Nanobody mutations at a tryptophan-containing site on a Pseudomonas rustica tail fiber assembly protein

A tryptophan in the C-terminal loop marked the site on the target, a tail fiber assembly protein from Pseudomonas rustica (possibly one domain of it). Nearby helical residues completed the surface facing the binder, a 122-residue nanobody. All structures and binding effects described here were predicted by computation, and none was measured.

Target sequence: APSVTPESQFQVRTELRAAALAAIAPLQYAVDLGIAEEAEAALLNEWKKYVVDLSRIDKKPGWPTEVIWPAIPA

Starting nanobody sequence: QVQLQESGGGLVQAGGSLRLSCAASGNILLALAMGWYRQAPGKEREFVASININGVIKYADSVKGRFTISRDNAKNTVYLQMNSLKPEDTAVYYCAVSRTNNLTEESDVDYWGQGTQVTVSS

Structure prediction before any mutation:
């Protein structure tokens, strides 16, 4: 069975953060250019909160073996 | 706007093998939980297998020991290796993705694939 270690969970966090930053970029550009729809601005805020939650994941109960990852914004 | 691209279905003789693939793309570049459900004609859709990002795997009792689920996070893709296939495995197989940590009930599913037909002949 695959083992769960702090190192493997930090790798998961890295992958989730990379995906989050990729989702954030176009939303942030739309906001910066003043062309964002209301829903896009709201989603951007949810993604920013998600990234903050990821940055703190190793301080939460369950680290590293029973991590409950924050739900992916949509 | 998540797209699920399934492949690998087809016709196979009993005792044979198939490998299903499903890549997720769009707004979710890395799914927390991925899995497979199936629906045989005249039956309700049923859970087959799931794997989450922590590596927790679950199987329906009817497929344990014969099916193996795995995922490739870099490709945001889930696989189902189906060995020792039986006629009762005949069904449309649906890829499923969850935005949360678990995928065992239909209510956990956020996105469904279009389905791929698996037919096992005797």
């Amino acid at each position: 069975a695959p083992s769960v270690t702090p190192e493997s969970q930090f790798q998961v966090r890295t992958e989730l953060r990379a995906a989050a930053l990729a989702a954030i970029a176009p939303l942030q550009y739309a906001v910066d250019l003043g062309i964002a729809e209301e829903a896009e601005a709201a989603l951007l805020n949810e993604w920013k909160k998600y990234v903050v939650d990821l940055s703190r994941i190793d301080k939460k109960p369950g680290w590293p073996t029973e991590v409950i990852w924050p739900a992916i914004p949509a | 706007q998540v797209q699920l691209q399934e492949s690998g279905g087809g016709l196979v003789q009993a005792g044979g093998s198939l490998r299903l693939s499903c890549a997720a793309s769009g707004n979710i570049l890395l799914a927390l939980a991925m899995g497979w459900y199936r629906q045989a004609p005249g039956k309700e859709r049923e859970f087959v297998a799931s794997i989450n990002i922590n590596g927790v795997i679950k199987y329906a009792d009817s497929v344990k020991g014969r099916f193996t689920i795995s995922r490739d996070n870099a490709k945001n893709t889930v696989y189902l290796q189906m060995n020792s296939l039986k006629p009762e495995d005949t069904a449309v197989y649906y890829c499923a993705v969850s935005r949360t940590n678990n995928l065992t009930e239909e209510s956990d599913v956020d996105y469904w694939g279009q389905g791929t037909q698996v037919t096992v002949s005797s």

Numbering ran sequentially along each chain, without an antibody scheme. Each step mutated the best nanobody so far, called the reference, and was compared with it.

Step 1 combined p.Leu29Ile, p.Ile53Trp and p.Arg99Lys. Leu29 (CDR1) had packed on target Ala19, and Ile53 (CDR2) on target Val12 and Trp69. Arg99 (CDR3) had hydrogen-bonded to the target's Ile72 backbone and rested against Ile72 and Ala74. Predicted binding was far weaker. No reliable pose emerged; tryptophan may have been too bulky, but the three effects were inseparable.

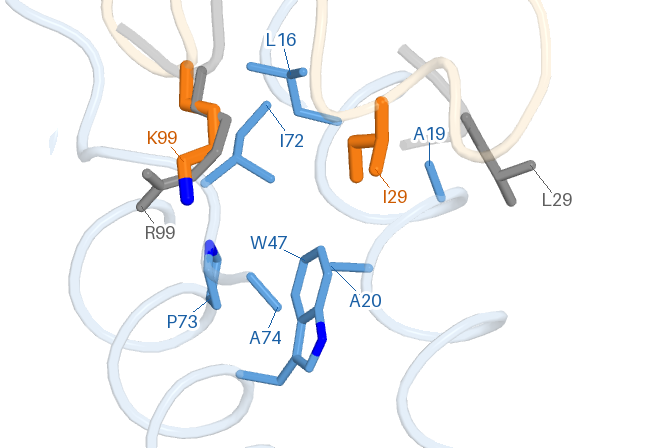
Mutations p.Arg99Lys and p.Leu29Ile near target Leu16, Ala19, Trp47 and Ile72, with old side chains gray, new ones orange and target residues blue. Each close-up shows one of several predicted models, with close polar atoms joined by dashes; the description keeps to bonds found in a majority of the models.

Step 2 introduced p.Ala31Glu, p.Ile53Arg and p.Tyr111Met. Ala31 (CDR1) had grazed target Ile72 and Tyr111 (CDR3) target Ala74, while Ile53 lay against target Val12 and Trp69. The variant ranked far worse. Its placement was uncertain, possibly because new charges faced nonpolar surface.

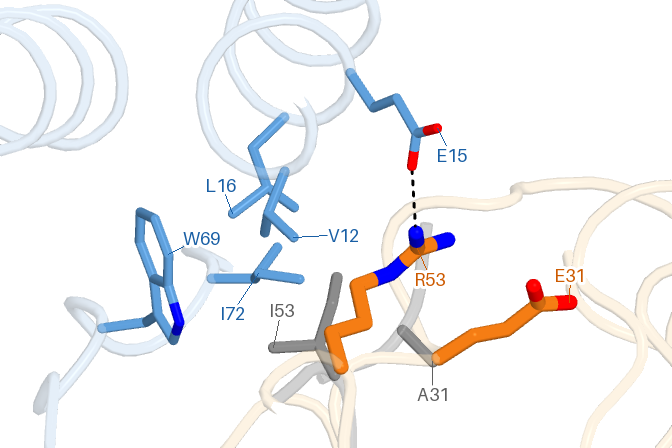
Mutations p.Ile53Arg and p.Ala31Glu beside target Val12, Leu16, Trp69 and Ile72.

Step 3 paired p.Ile53Arg with p.Leu30Val and p.Asn54Gly. Ile53 had its usual partners, Leu30 (CDR1) had packed on target Glu15 and Leu16, and Asn54 (CDR2) had hydrogen-bonded to target Gln9, Trp69 and the Val67 backbone. A large predicted loss followed. The complex could not be modelled confidently, perhaps because CDR2 lost its nonpolar fit and polar side chain together.

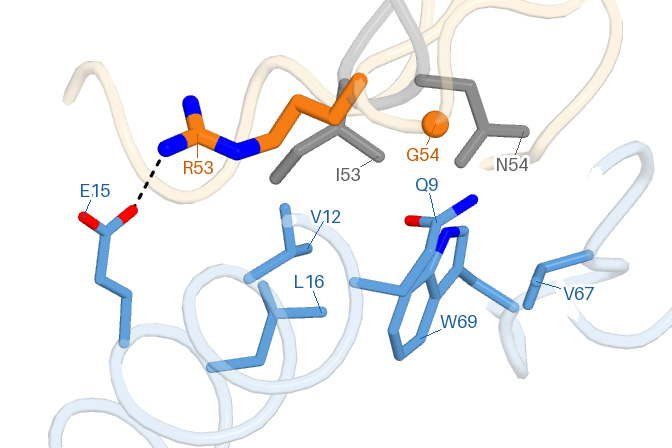
Mutations p.Asn54Gly and p.Ile53Arg with target Gln9, Val12, Val67 and Trp69.

Step 4 tested p.Leu29Tyr alone, replacing the leucine on target Ala19. The ranking was essentially unchanged, and the mutation was not retained. Tyrosine covered target Ala19, Ala22 and Ala23, but binder Ile28 lost its packing on target Ile72, which may have offset the broader contact.

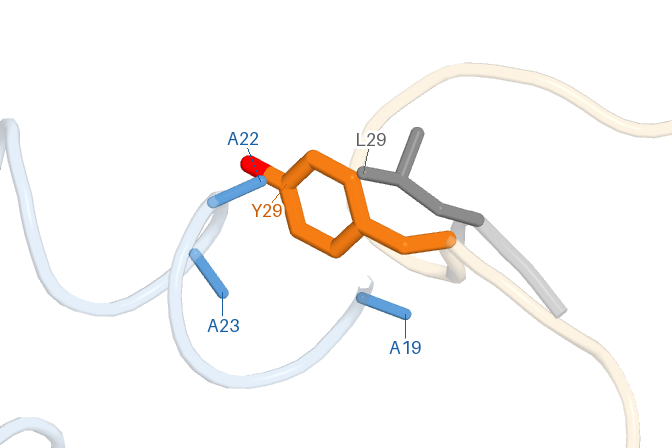
Mutation p.Leu29Tyr against target Ala19, Ala22 and Ala23.

In step 5, p.Leu30Val shortened the side chain touching target Glu15 and Leu16. Predicted binding was about equal, and the reference stayed. Valine kept only the Leu16 contact, suggesting that a smaller hydrophobic group sufficed.

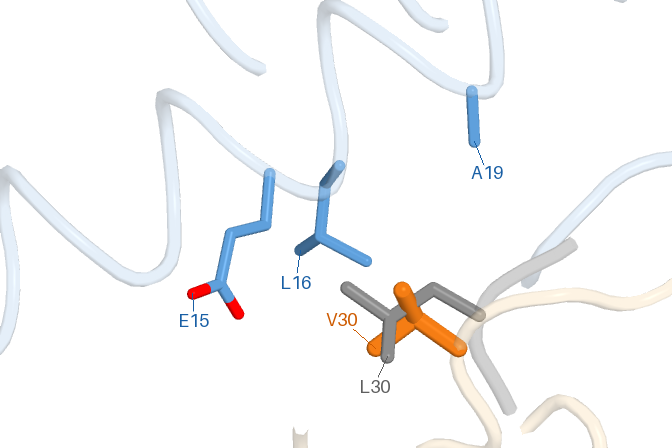
Mutation p.Leu30Val near target Glu15, Leu16 and Ala19.

Step 6 made p.Ile53Leu, exchanging the residue on target Val12 and Trp69 for its isomer. The variant was far inferior by the score. No dependable pose remained. Since size and hydrophobicity were preserved, isoleucine's beta-branched shape probably mattered, consistent with the earlier losses involving tryptophan and arginine.

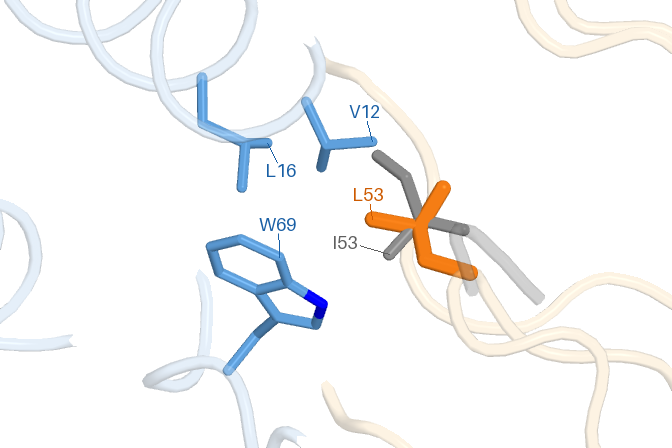
Mutation p.Ile53Leu beside target Val12, Leu16 and Trp69.

Step 7 applied p.Leu30Glu to the leucine against target Glu15 and Leu16. This gave a much poorer predicted binder. Its binding mode was unresolved. Given that valine had been tolerated, the likely problem was a carboxylate next to nonpolar Leu16 and like-charged Glu15.

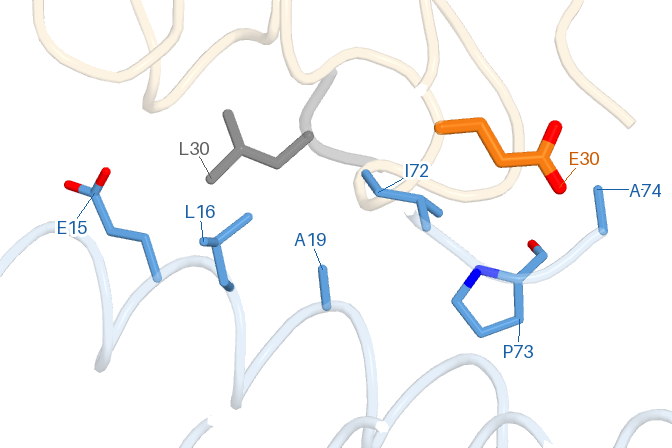
Mutation p.Leu30Glu superimposed on the reference pose, near target Glu15, Leu16 and Ala19.

In step 8, p.Asn54Asp altered the amide bonded to target Gln9, Trp69 and the Val67 backbone. The variant ranked better and became the reference. Aspartate kept the Gln9 and Trp69 bonds but lost the one to Val67, as expected without a side-chain donor. A charged acceptor may have strengthened the remaining bonds.

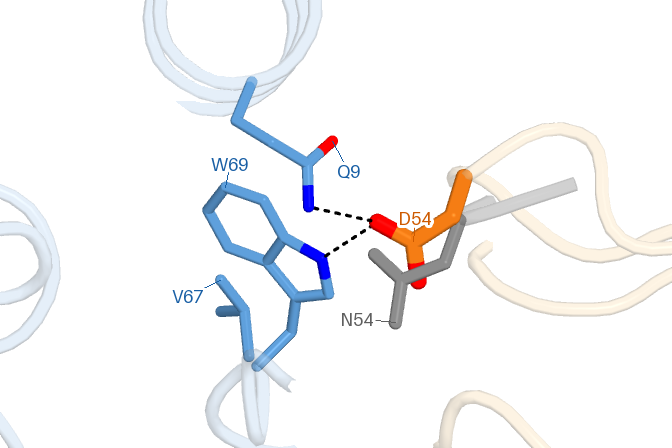
Mutation p.Asn54Asp facing target Gln9, Val67 and Trp69.

Step 9 combined p.Leu29Tyr, p.Ala31Met and the reversion p.Asp54Asn. In this reference, Leu29 only brushed target Ala19, Ala22 and Ala23, Ala31 had no stable contact, and Asp54 bonded to target Gln9 and Trp69. The result was a predicted gain, and all three mutations were carried forward. Tyr29 now packed on target Glu15 and Leu16, Met31 skimmed target Ile72, and Asn54 regained the Val67 bond. Binder Ile53 also reached target Leu16, whereas binder Leu30 left Glu15 and Leu16, and Leu32 left Leu16. Tyrosine alone had been neutral, so a joint rearrangement of CDR1 was a plausible explanation.

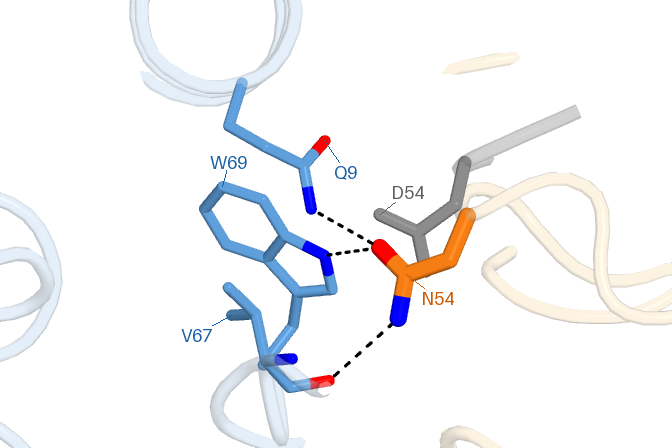
Mutation p.Asp54Asn with target Gln9, Val67 and Trp69.

Step 10 introduced p.Val56Arg at a CDR2 position without a persistent target contact. Predicted binding was weaker. Arginine formed a salt bridge with target Glu66, so the contacts did not explain the loss; exposed ion pairs often contribute little in water.

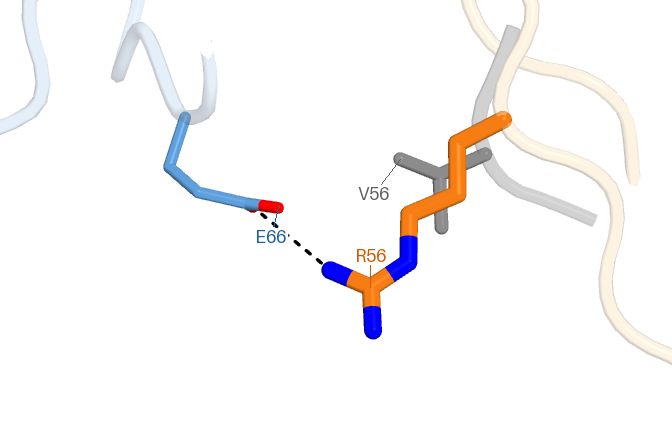
Mutation p.Val56Arg near target Glu66.

Step 11 comprised p.Ile57Thr, p.Asn101Gln and p.Asn102Trp. Ile57 (CDR2) and Asn102 (CDR3) had no regular target partners, while Asn101 (CDR3) packed on target Ile68 and Trp69 and bonded to the Trp69 backbone. The variant was inferior by the score. Gln101 bonded to the target backbone at Val67 and Trp69 but lost the packing, and Thr57 and Trp102 gained no lasting contact. Binder Leu30 replaced Tyr29 on target Glu15 and Leu16, and binder Leu32 moved from target Trp69 to Leu16. Reduced packing around Trp69 may have been responsible.

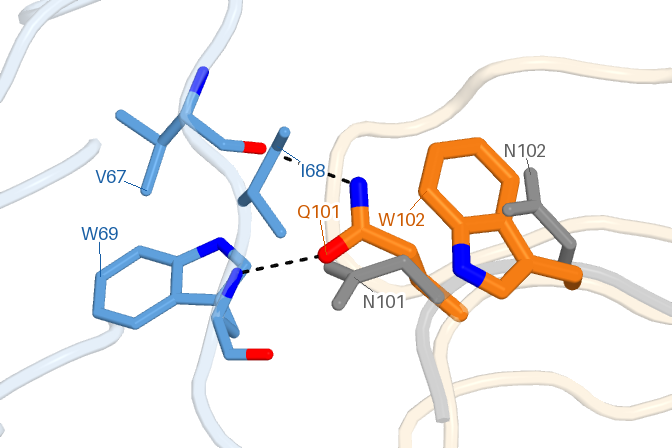
Mutations p.Asn101Gln and p.Asn102Trp along target Val67, Ile68 and Trp69.

Step 12 made p.Tyr29Asn, p.Met31Asp and p.Arg99Met. Tyr29 had covered target Glu15 and Leu16, Met31 had lightly touched target Ile72, and Arg99 had held target Ile72 and Ala74. The predicted loss was large. No credible pose was obtained. Polar CDR1 replacements probably suited this surface poorly, although removing arginine could also have contributed.

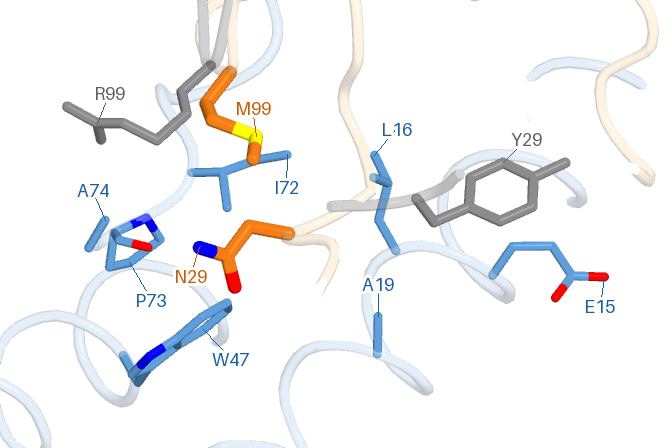
Mutations p.Arg99Met and p.Tyr29Asn overlaid on the reference pose, with target Glu15, Leu16, Ile72 and Ala74.

Step 13 brought together p.Ile28Pro, p.Tyr29Phe and p.Asn101Gln. Ile28 (CDR1) by then lacked a consistent target contact, Tyr29 lay on target Glu15 and Leu16, and Asn101 engaged target Ile68 and Trp69. The design ranked much worse. Its orientation was undetermined, and no single cause could be assigned, though Gln101 had also featured in the step 11 loss.

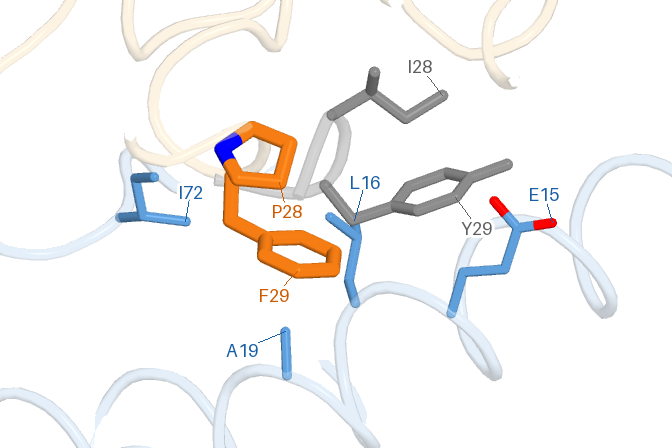
Mutations p.Tyr29Phe and p.Ile28Pro near target Glu15, Leu16, Ala19 and Ile72.

Step 14 applied p.Leu32Phe, p.Asn54Ile and p.Arg99Gly. Leu32 (CDR1) had packed on target Trp69 and Ile72, Asn54 had bonded to target Gln9, Val67 and Trp69, and Arg99 had engaged target Ile72 and Ala74. Predicted binding was much weaker. The model gave no trustworthy arrangement. Isoleucine could not supply side-chain hydrogen bonds, glycine removed packing surface, and phenylalanine may have crowded the interface.

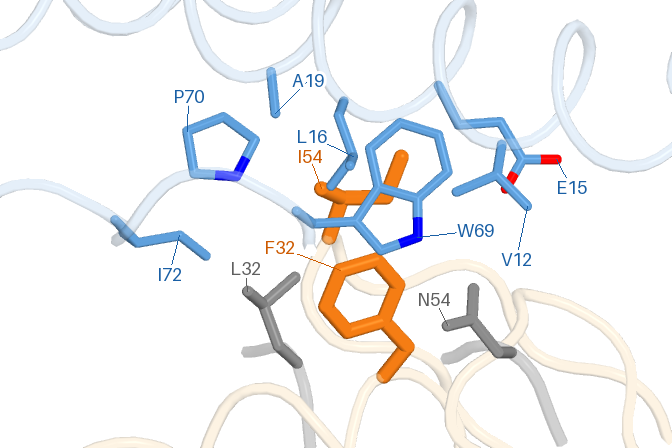
Mutations p.Leu32Phe and p.Asn54Ile beside target Val12, Leu16, Trp69 and Ile72.

Step 15 changed CDR3 through p.Arg99Glu, p.Asn101Lys and p.Tyr111Glu. Arg99 and Asn101 had bonded to the target backbone at Ile72 and Trp69, respectively, and Tyr111 had bordered target Ala74. This was a far poorer predicted binder. It could not be placed with confidence, perhaps because the altered charges disturbed pairing with this largely nonpolar loop.

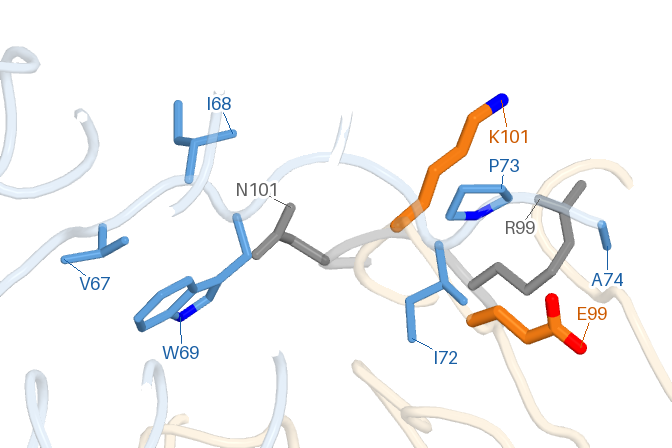
Mutations p.Arg99Glu and p.Asn101Lys laid onto the reference pose, along target Ile68, Trp69, Ile72 and Ala74.

Step 16 combined p.Ile28Pro, p.Val56Arg and p.Glu106Leu (CDR3), at positions that all lacked stable target contacts. The variant was superior by the score and became the reference. Arg56 only grazed target Glu66, and Pro28 and Leu106 stayed without firm partners, leaving the gain unexplained by contacts. Because Arg56 alone had ranked worse, an indirect effect of proline or leucine on loop shape was possible.

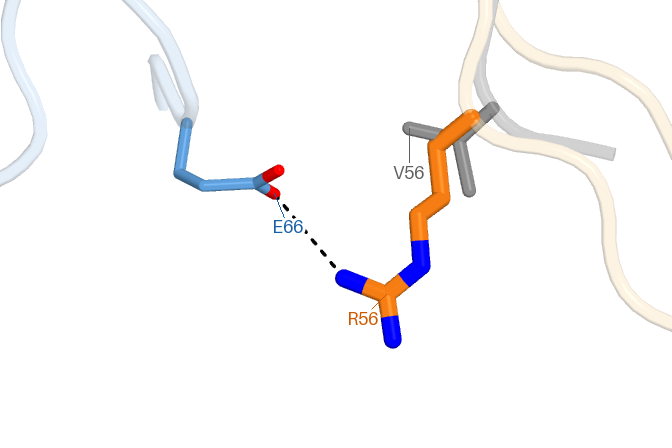
Mutation p.Val56Arg beside target Glu66.

This design was the best overall, ranking far better than the start with a confidently predicted interface. It carried p.Ile28Pro, p.Leu29Tyr, p.Ala31Met, p.Val56Arg and p.Glu106Leu.

Final nanobody sequence: QVQLQESGGGLVQAGGSLRLSCAASGNPYLMLAMGWYRQAPGKEREFVASININGRIKYADSVKGRFTISRDNAKNTVYLQMNSLKPEDTAVYYCAVSRTNNLTELSDVDYWGQGTQVTVSS

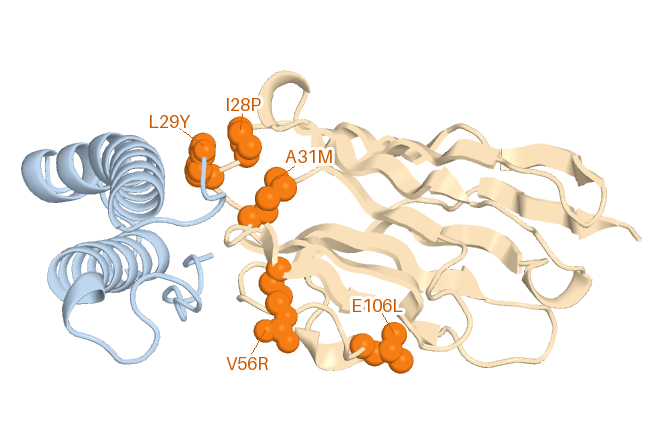
The whole final complex, with the target pale blue, the binder pale orange and side chains differing from the start as orange spheres.

For this target, the predictions favored hydrophobic packing around Trp69, bordered by hydrogen bonds. Binder position 53 preferred isoleucine, which lay on target Val12, Leu16 and Trp69. Position 54 suited a small polar side chain, asparagine or aspartate, bonding to target Gln9 and Trp69. In CDR1, Tyr29 covered target Glu15 and Leu16, Leu30 settled on target Ala19 and Trp47, and Leu32 lay on target Trp69 and Ile72, indicating a preference for aromatic or aliphatic groups. In CDR3, Arg99 and Asn101 packed along the target loop and bonded to its backbone at Ile72 and Trp69. Every variant replacing Leu32, Arg99 or Asn101 ranked worse, although always with other mutations present.

The predictions most clearly disfavored glutamate at binder position 30 and even a conservative replacement of Ile53. They gave no support to adding a salt bridge with target Glu66 by itself.